# Fitting a nanobody to a VRR-NUC domain-containing protein

The site on this bacterial VRR-NUC domain-containing protein posed a problem of mixed chemistry. Acidic and basic side chains lay beside nonpolar patches, so a binder had to cover the greasy surface without burying any charge that lacked a partner.

Target sequence: MNEYNAQRLLVAWFDTTYPYLKSLFFAIPNGGKRDKVTAKRLKDEGVRPGIPDLMLARPCGGKNGLFLEMKTVSGRPSEAQEAAHLALRTNGYAVAMPRGYEAAREAIRGYLENGAAC

Starting nanobody (VHH): QVQLVESGGGLVQPGGSLRLSCAASGFTFSAYVMGWFRQDPGKEREFVAALLIRRGIAAYADSVKGRFTISRDNAKNTLYLQMNNPKPEDTAVYYCAREESPFIYTFFDDLDYWGQGTQVTVSS

This is the structural model for those sequences.
């Protein structure tokens, strides 16, 4: 299953499983419009390299929220992703890099259902 | 077996400097994120600084930015914290720590390997 289809299934599952949190779970667009896009335009719009694909903006278990970087089974983080993940983790956010749809569900369940302050 | 041994703590005057070292063994040093944390008695550990060892990319707590510098020496498998302009509120036991895995960010990762700590006291 590719990253796009895994993400689609994840969002559908989330909306069904946690409907009361639907507005807090969203994709972070990286400027991928159909028109040709330049590095200058992306930078001017505030797109940052390495920022994860999805955000769950619900504080839980002492973290300010959860970012999800969707990966295939063999996918590795880029240098930009490693740097962004470090910045997020050191600023109070959880970052998970699940490999596939099932792992992503478990990351979200673990974040929401194991924290005392959720 | 993973071992982290902090050294270099002691008494320092406000505005002076002190350099902490963390000698690491039992793992591939350059593969990990490592960091410095500190703790006052009766309080939770507080993040100070972290370094992505392979890339040399650092992150700092706001309270220490511009005063402390995290660095490493890959040949010596050693992580450093250079503490410039210390303040009395920097007084704490300082711990070196390493993340659990370099290849998978596990959900809710806390750093799992910790040294025994080194006391830093900034005179008031």
């Amino acid at each position: 299953m590719n990253e796009y289809n895994a993400q689609r299934l994840l969002v559908a599952w989330f909306d069904t499983t946690y409907p009361y949190l639907k507005s807090l779970f969203f994709a972070i667009p990286n400027g991928g419009k159909r028109d040709k896009v330049t590095a200058k335009r992306l930078k001017d719009e505030g797109v940052r390299p390495g920022i994860p694909d999805l955000m769950l903006a619900r504080p839980c278990g002492g973290k300010n929220g959860l970012f999800l970087e969707m990966k295939t089974v063999s996918g590795r983080p880029s240098e930009a992703q490693e740097a962004a993940h470090l910045a997020l983790r050191t600023n109070g956010y959880a970052v998970a890099m699940p490999r596939g749809y099932e792992a992503a569900r478990e990351a979200i369940r673990g974040y929401l259902e194991n924290g005392a302050a959720c | 077996q993973v071992q982290l041994v902090e050294s270099g703590g002691g008494l320092v005057q406000p505005g002076g400097s002190l350099r902490l070292s963390c000698a690491a063994s039992g793992f591939t040093f350059s593969a990990y994120v490592m960091g410095w944390f500190r703790q006052d008695p009766g309080k939770e550990r507080e993040f100070v600084a972290a370094l992505l060892i392979r890339r040399g990319i650092a992150a700092y707590a706001d309270s220490v930015k511009g005063r402390f510098t995290i660095s490493r020496d890959n040949a010596k498998n050693t992580l450093y914290l250079q503490m410039n302009n210390p303040k009395p509120e920097d007084t704490a036991v300082y711990y070196c720590a390493r993340e659990e895995s370099p290849f998978i960010y596990t959900f809710f990762d806390d750093l799992d390997y910790w040294g025994q700590g080194t006391q830093v006291t900034v005179s008031s």

Residues are numbered sequentially along each chain, not by an antibody scheme. Nothing was measured in a laboratory: every structure and outcome was a computed prediction.

In the starting model, the binder's CDR2 lay against a target helix. R54 paired with target E82 and R55 with target E79 and E82, while L52, I57 and A59 covered target E82, A83, L86 and T90. Framework F47 also met target T90. In CDR3, E99 formed a salt bridge with target R89, Y105 rested on target M97, and F107 and F108 lay against target Y111. Each trial was compared with the baseline, the best design up to that point.

## Trial 1

I57Y+S101D+D109L underperformed the starting design in silico. I57 had rested on target A83, whereas in CDR3, S101 had no lasting contact and D109 only grazed target R89. The variant could not be placed reliably. Tyrosine may have been too bulky beside the helix, but its effect could not be separated from the changes in charge.

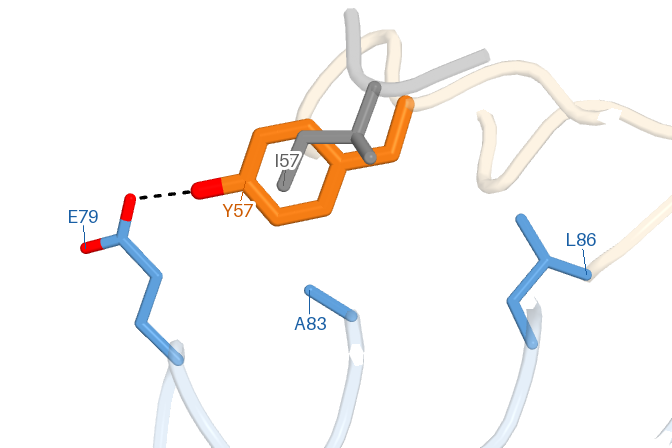
I57Y near target E79, A83 and L86, with the old side chain gray, the new one orange and the target residues blue. These views use one predicted model apiece and draw its polar contacts as dashes; the text follows the consensus of the predictions, so the two can differ.

## Trial 2

The calculation strongly disfavored A59L+E99Q. The small A59 had fitted against target L86 and T90, and E99 had balanced the charge of target R89. No dependable complex emerged. Leucine could have crowded the helix, and glutamine, though shaped like glutamate, cannot form a salt bridge.

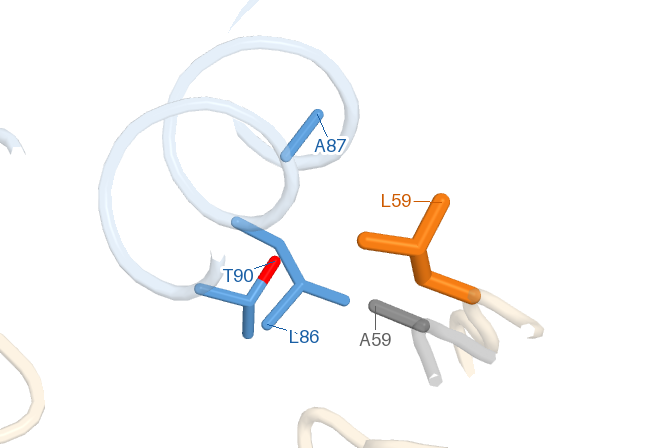
A59L beside target L86, A87 and T90.

## Trial 3

I57Y+F108L underperformed by a wide margin in silico. It enlarged the CDR2 side chain on target A83 and removed a CDR3 ring from target Y111. With no trustworthy pose, crowding at the first position and lost packing at the second both remained possible.

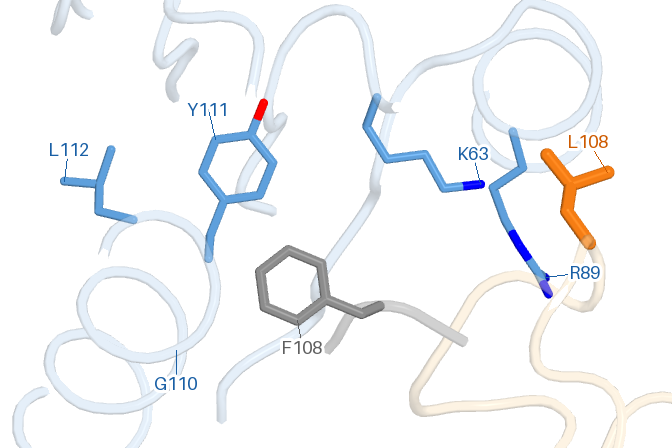
F108L, overlaid on the earlier pose, with target K63, R89 and Y111.

## Trial 4

E99H+F103Q+F107L, all in CDR3, was heavily disfavored by the calculation. E99 had paired with target R89, F103 had brushed target M97 and R99, and F107 had covered target A107 and Y111. The variant's placement was uncertain. Histidine is mostly neutral, so, as in trial 2, loss of the salt bridge was a plausible contributor.

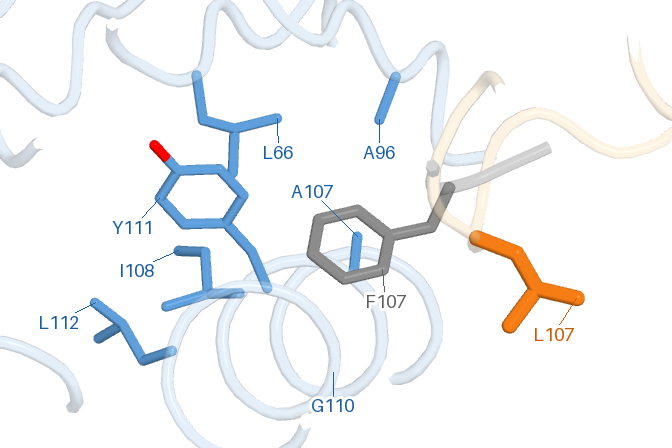
F107L among target L66, A96, A107 and Y111.

## Trial 5

F103Y+I104G+F107G outperformed the starting design in silico and became the baseline. Where F103 had made only glancing contact, Y103 settled against target P77 and M97. Glycine at 104 gave up a faint contact with target R99. G107 lost the ring's packing on target A107 and Y111 and lay lightly near target K63, R89, Y93 and A94.

The neighbors gained contacts. Y105 hydrogen-bonded to target H85 and met target V95, and the T106 backbone bonded to target R89. Glycine takes little room and permits unusual backbone angles, so the loop may have been freed to reseat itself, although no single mutation could be credited.

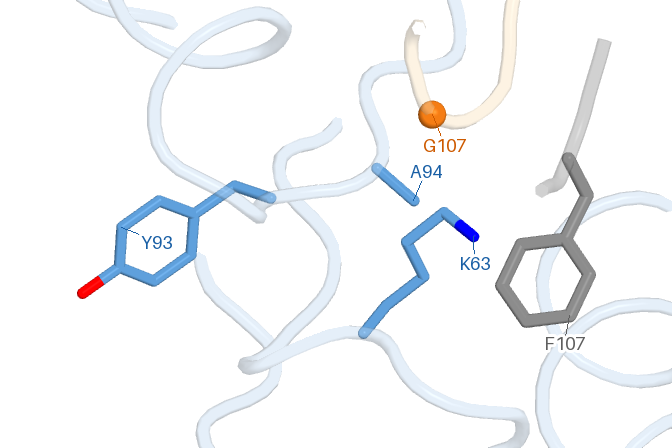
F107G near target K63, Y93 and A94, with the old binder overlaid on the new pose.

## Trial 6

Against this baseline, E99M+Y105R+F108N was strongly disfavored by the calculation. E99 had paired with target R89, Y105 had nestled among target H85, R89, V95 and M97, and F108 had leaned on target R89 and T90. No reliable pose was found. The likely trouble centered on target R89, which lost an acidic partner and its aromatic neighbors while gaining a like charge nearby.

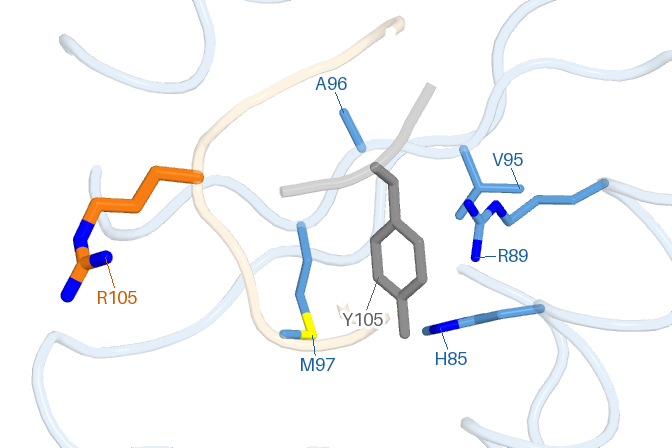
Y105R, overlaid on the earlier pose, with target H85, R89, V95 and M97.

## Trial 7

V33L+Y105P+T106S underperformed in silico. In CDR1, L33 turned a light touch on target L86 into packing. S106 kept the backbone bond to target R89, added a further hydrogen bond to it and paired with the backbone of target V95. P105, however, lay on target A96 and A107, without the tyrosine's broad packing or its bond to target H85. That loss, or proline's rigid backbone, may have outweighed the gains.

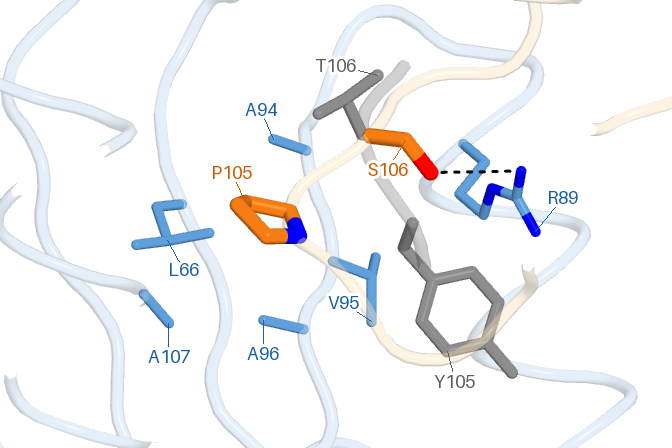
Y105P+T106S near target R89, V95, A96 and A107, with the old binder overlaid on the new pose.

## Trial 8

The calculation disfavored L52G+Y105I+D109Y. G52 kept only a trace of leucine's contact with target E82, and I105 made no steady contact. Y109 traded a salt bridge with target K63 for packing on target R89, V95 and M97 and a backbone bond to that valine.

The whole binder shifted. I53 and R54 found new hydrogen bonds, but R55 lost its salt bridges to target E79 and E82. The new arrangement apparently did not repay what it displaced.

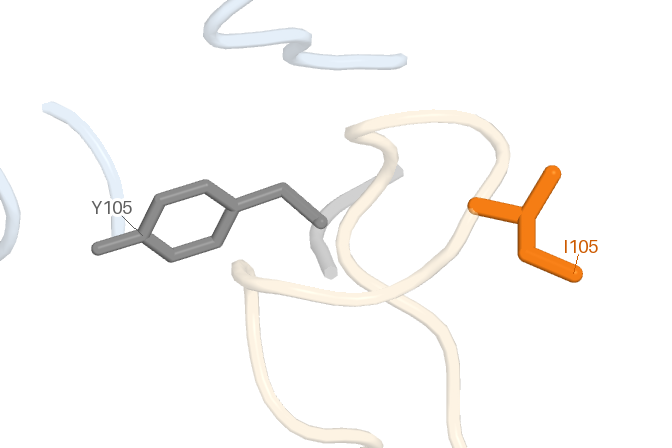
Y105I, with the old binder overlaid on the new pose and no target residue near enough to draw.

## Trial 9

R55Q+A59I+D110E greatly underperformed the baseline in silico. R55 had paired with target E79 and E82, A59 had faced target L86 and T90, and D110 had paired with target K63. The variant had no credible pose. Neutralizing the arginine or pushing a branched side chain against the helix seemed more disruptive than lengthening an acid, but this was only an inference.

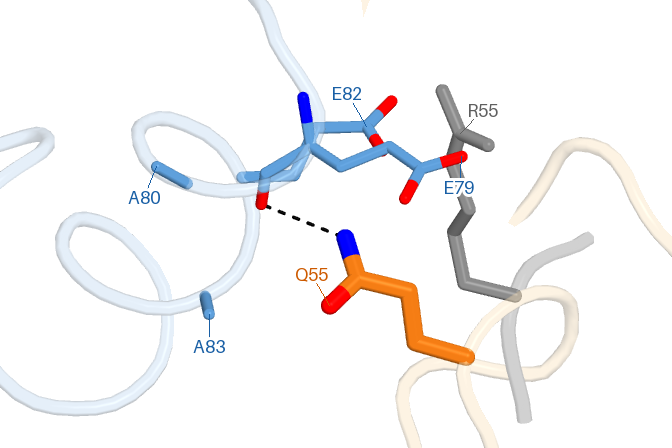
R55Q beside target E79, A80, E82 and A83.

## Trial 10

I57L+Y105F was sharply disfavored by the calculation. Leucine moved the branch point of the side chain on target A83, and phenylalanine lacked the hydroxyl available to bond with target H85. Both changes were conservative, and without a dependable structure the contacts did not explain so large an effect.

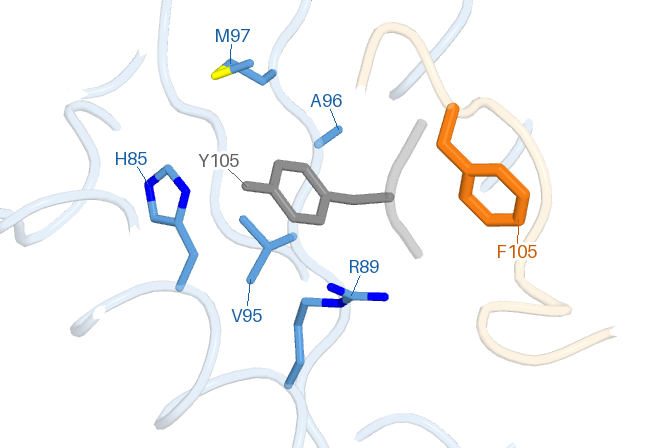
Y105F, overlaid on the earlier pose, among target H85, R89, V95 and M97.

## Trial 11

The calculation favored A58D+F108I, and both mutations joined the baseline. In CDR2, D58 merely skimmed target L86, as alanine had. In CDR3, I108 kept the packing on target R89 and T90 and added a main-chain hydrogen bond with the backbone of target R89. A smaller hydrophobic side chain may have let the loop approach more closely, though a contribution from D58 could not be excluded.

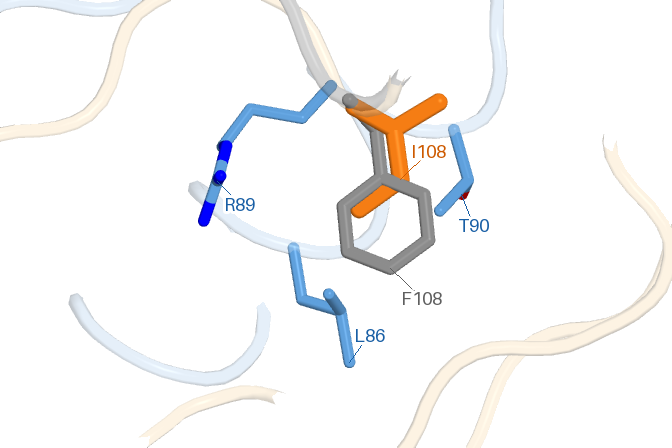
F108I against target L86, R89 and T90.

## Trial 12

Y105V+T106S underperformed severely in silico. Y105 had bonded to target H85 and filled the space beside target R89, V95 and M97, whereas V105 only grazed target V95. S106 kept the backbone pairing that T106 had by now formed with target V95, but not its bond to target R89. Y103 also lost a hydrogen bond to target E82. Valine was probably too short to stand in for the ring.

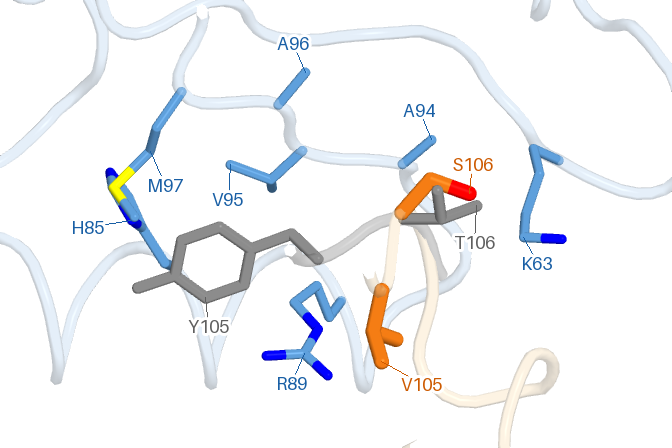
Y105V+T106S with target H85, R89, V95 and M97.

## Trial 13

L52S+Y105L+G107Q was strongly disfavored by the calculation. L52 had rested on target E82, Y105 had occupied its niche by target H85, and G107 had passed close to target Y93, A94 and V95. The new contacts could not be assigned with confidence. The variant may have lost useful packing at 52 and 105 while adding bulk where the loop had little room.

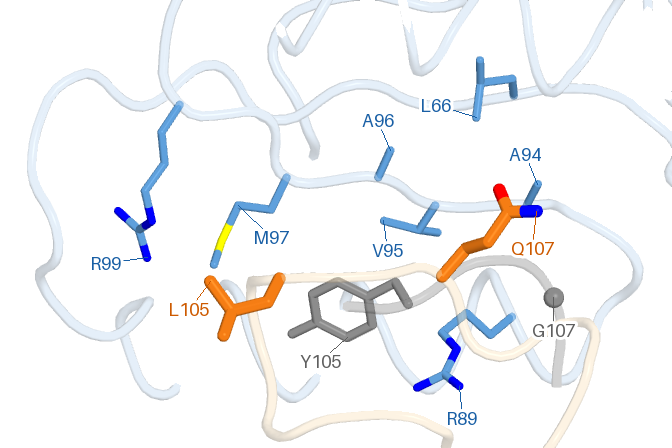
Y105L+G107Q, overlaid on the earlier pose, near target R89, A94, V95 and M97.

## Trial 14

In silico, V33Y+Y105W+D110L fell far below the baseline. V33 had lightly touched target L86 and R89, Y105 had packed between target H85 and M97, and D110 had paired with target K63. No convincing pose remained. Larger rings could have overfilled the interface, and leucine offered the lysine no countercharge.

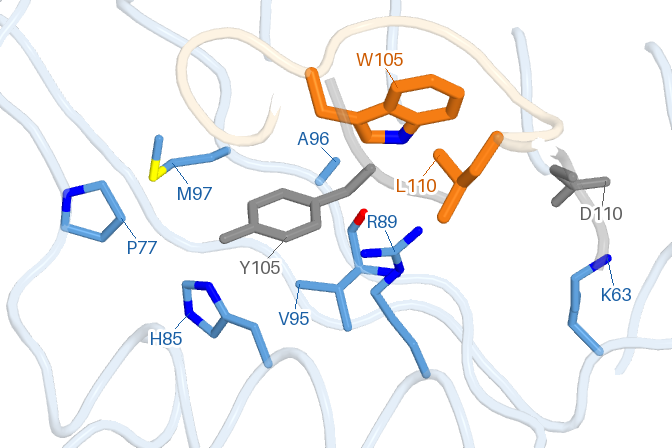
Y105W+D110L, overlaid on the earlier pose, with target K63, H85, R89 and M97.

## Trial 15

The calculation heavily disfavored A59L+Y105W+D109N. It enlarged the residue facing target L86 and T90, replaced the tyrosine bonded to target H85 and neutralized a partner of target K63. The complex could not be modelled reliably. A59L and Y105W had each appeared in another strongly disfavored variant, which suggested limited space without proving it.

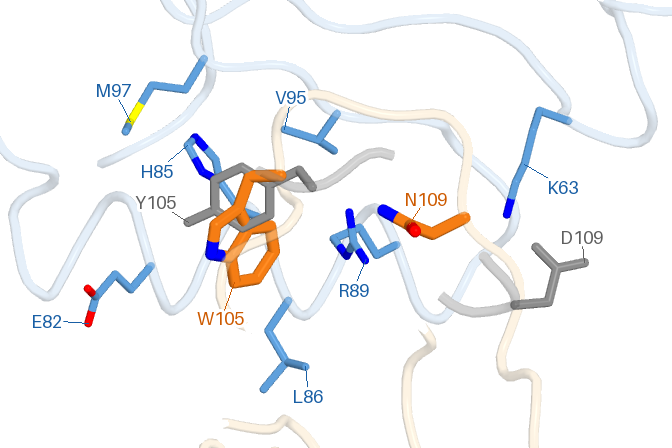
Y105W+D109N near target K63, H85, R89 and V95.

## Trial 16

Y103V+G107W+D109Q underperformed by a large margin in silico. Y103 had covered target R76, P77 and M97 and bonded to target E82, while V103 only brushed target R99. W107 packed against target K63, R89 and Y93, but Q109 lost the salt bridge to that lysine. The bonds from Y105 to target H85 and from T106 to target V95 also disappeared. Tryptophan may have gained its contacts by displacing the surrounding loop.

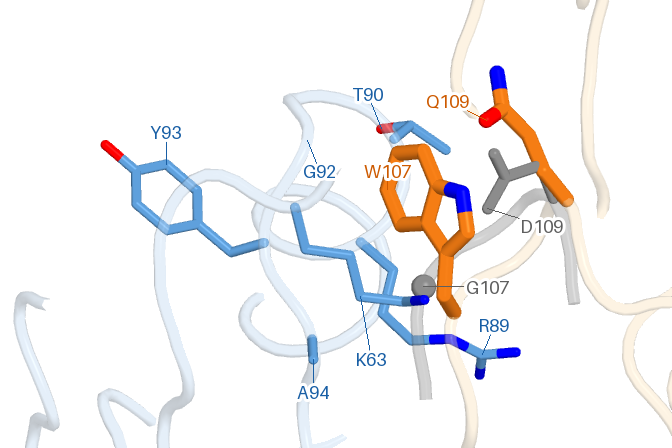
G107W+D109Q beside target K63, R89, T90 and Y93.

## Trial 17

D58A+Y103F+I108F was disfavored by the calculation. Position 58 stayed marginal to target L86. F103 retained the packing on target R76, P77 and M97 but had no hydroxyl for target E82. F108 lost the backbone bond to target R89, while T106 lost its pairing with target V95 and Y105 left target M97. Because this variant also undid trial 11, it did not isolate the value of the hydroxyl.

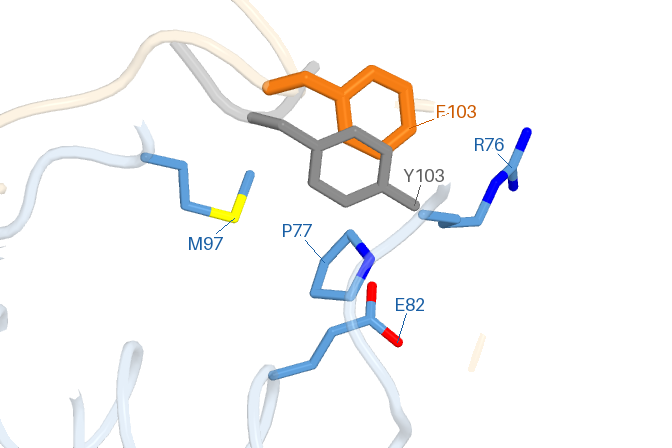
Y103F with target R76, P77, E82 and M97.

## Trial 18

F29G+V33L+T106S outperformed the baseline in silico and was kept. In CDR1, position 29 had no steady contact before or after, and L33, like valine, only skimmed target L86 and R89. S106 preserved the backbone bonds to target R89 and V95 and added a hydrogen bond to the arginine, perhaps because serine's hydroxyl turns more freely without a neighboring methyl.

Elsewhere, Y32, L52 and P102 gained packing on target E82, L86 and M97, respectively. R55 lost its salt bridge to target E79, and Y103 and Y105 lost their bonds to target E82 and H85, so those interactions appeared dispensable. V33L+T106S had also featured in trial 7, which cast suspicion on Y105P there, although the baselines differed and F29G was new.

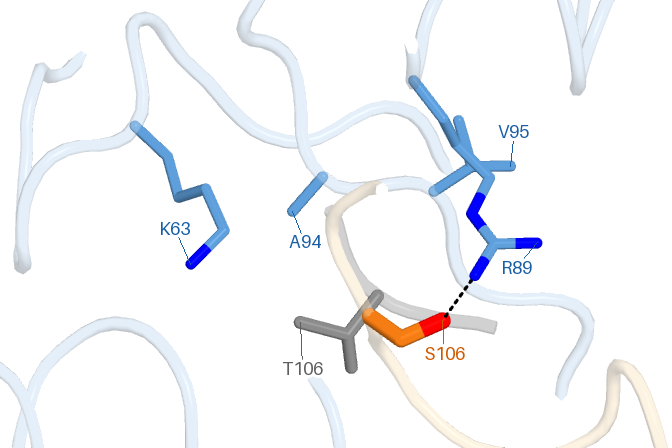
T106S beside target K63, R89, A94 and V95.

## What this target wants

The best design overall came from trial 18 and far outperformed the start in silico. It carried F29G+V33L+A58D+F103Y+I104G+T106S+F107G+F108I, and its interface was predicted with confidence.

Final sequence: QVQLVESGGGLVQPGGSLRLSCAASGFTGSAYLMGWFRQDPGKEREFVAALLIRRGIDAYADSVKGRFTISRDNAKNTLYLQMNNPKPEDTAVYYCAREESPYGYSGIDDLDYWGQGTQVTVSS

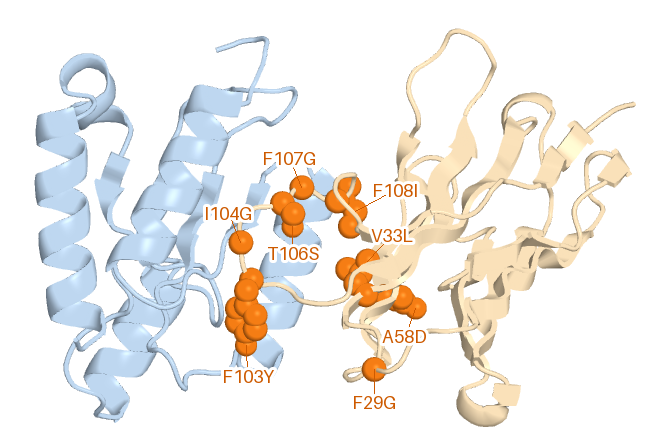
The whole final complex, with the target pale blue, the binder pale orange and side chains that differ from the start as orange spheres.

The predictions favored a binder that matched the site's charges: R55 against target E82, E99 against target R89, and D109 and D110 against target K63. Along the helix, they favored retaining the nonpolar fit of L52, I57 and a small A59 on target E82, A83 and L86, with F47 on target T90.

In CDR3, they favored a loop that brought its backbone close to the target. A small hydroxyl side chain at 106, glycine at 107 and isoleucine at 108 gathered around target R89, with S106 also pairing with the strand at target V95. Tyrosines supplied broad surfaces, Y103 finally lying on target M97 and R99 and bonding to the latter, and Y105 lying on target A96 and A107.

The calculation disfavored every variant that replaced Y105 or I57, enlarged A59, put bulk back in place of G107, or removed the charge at 55, 99, 109 or 110. Since mutations always came in groups, these were predicted patterns to avoid, and no individual cost was established.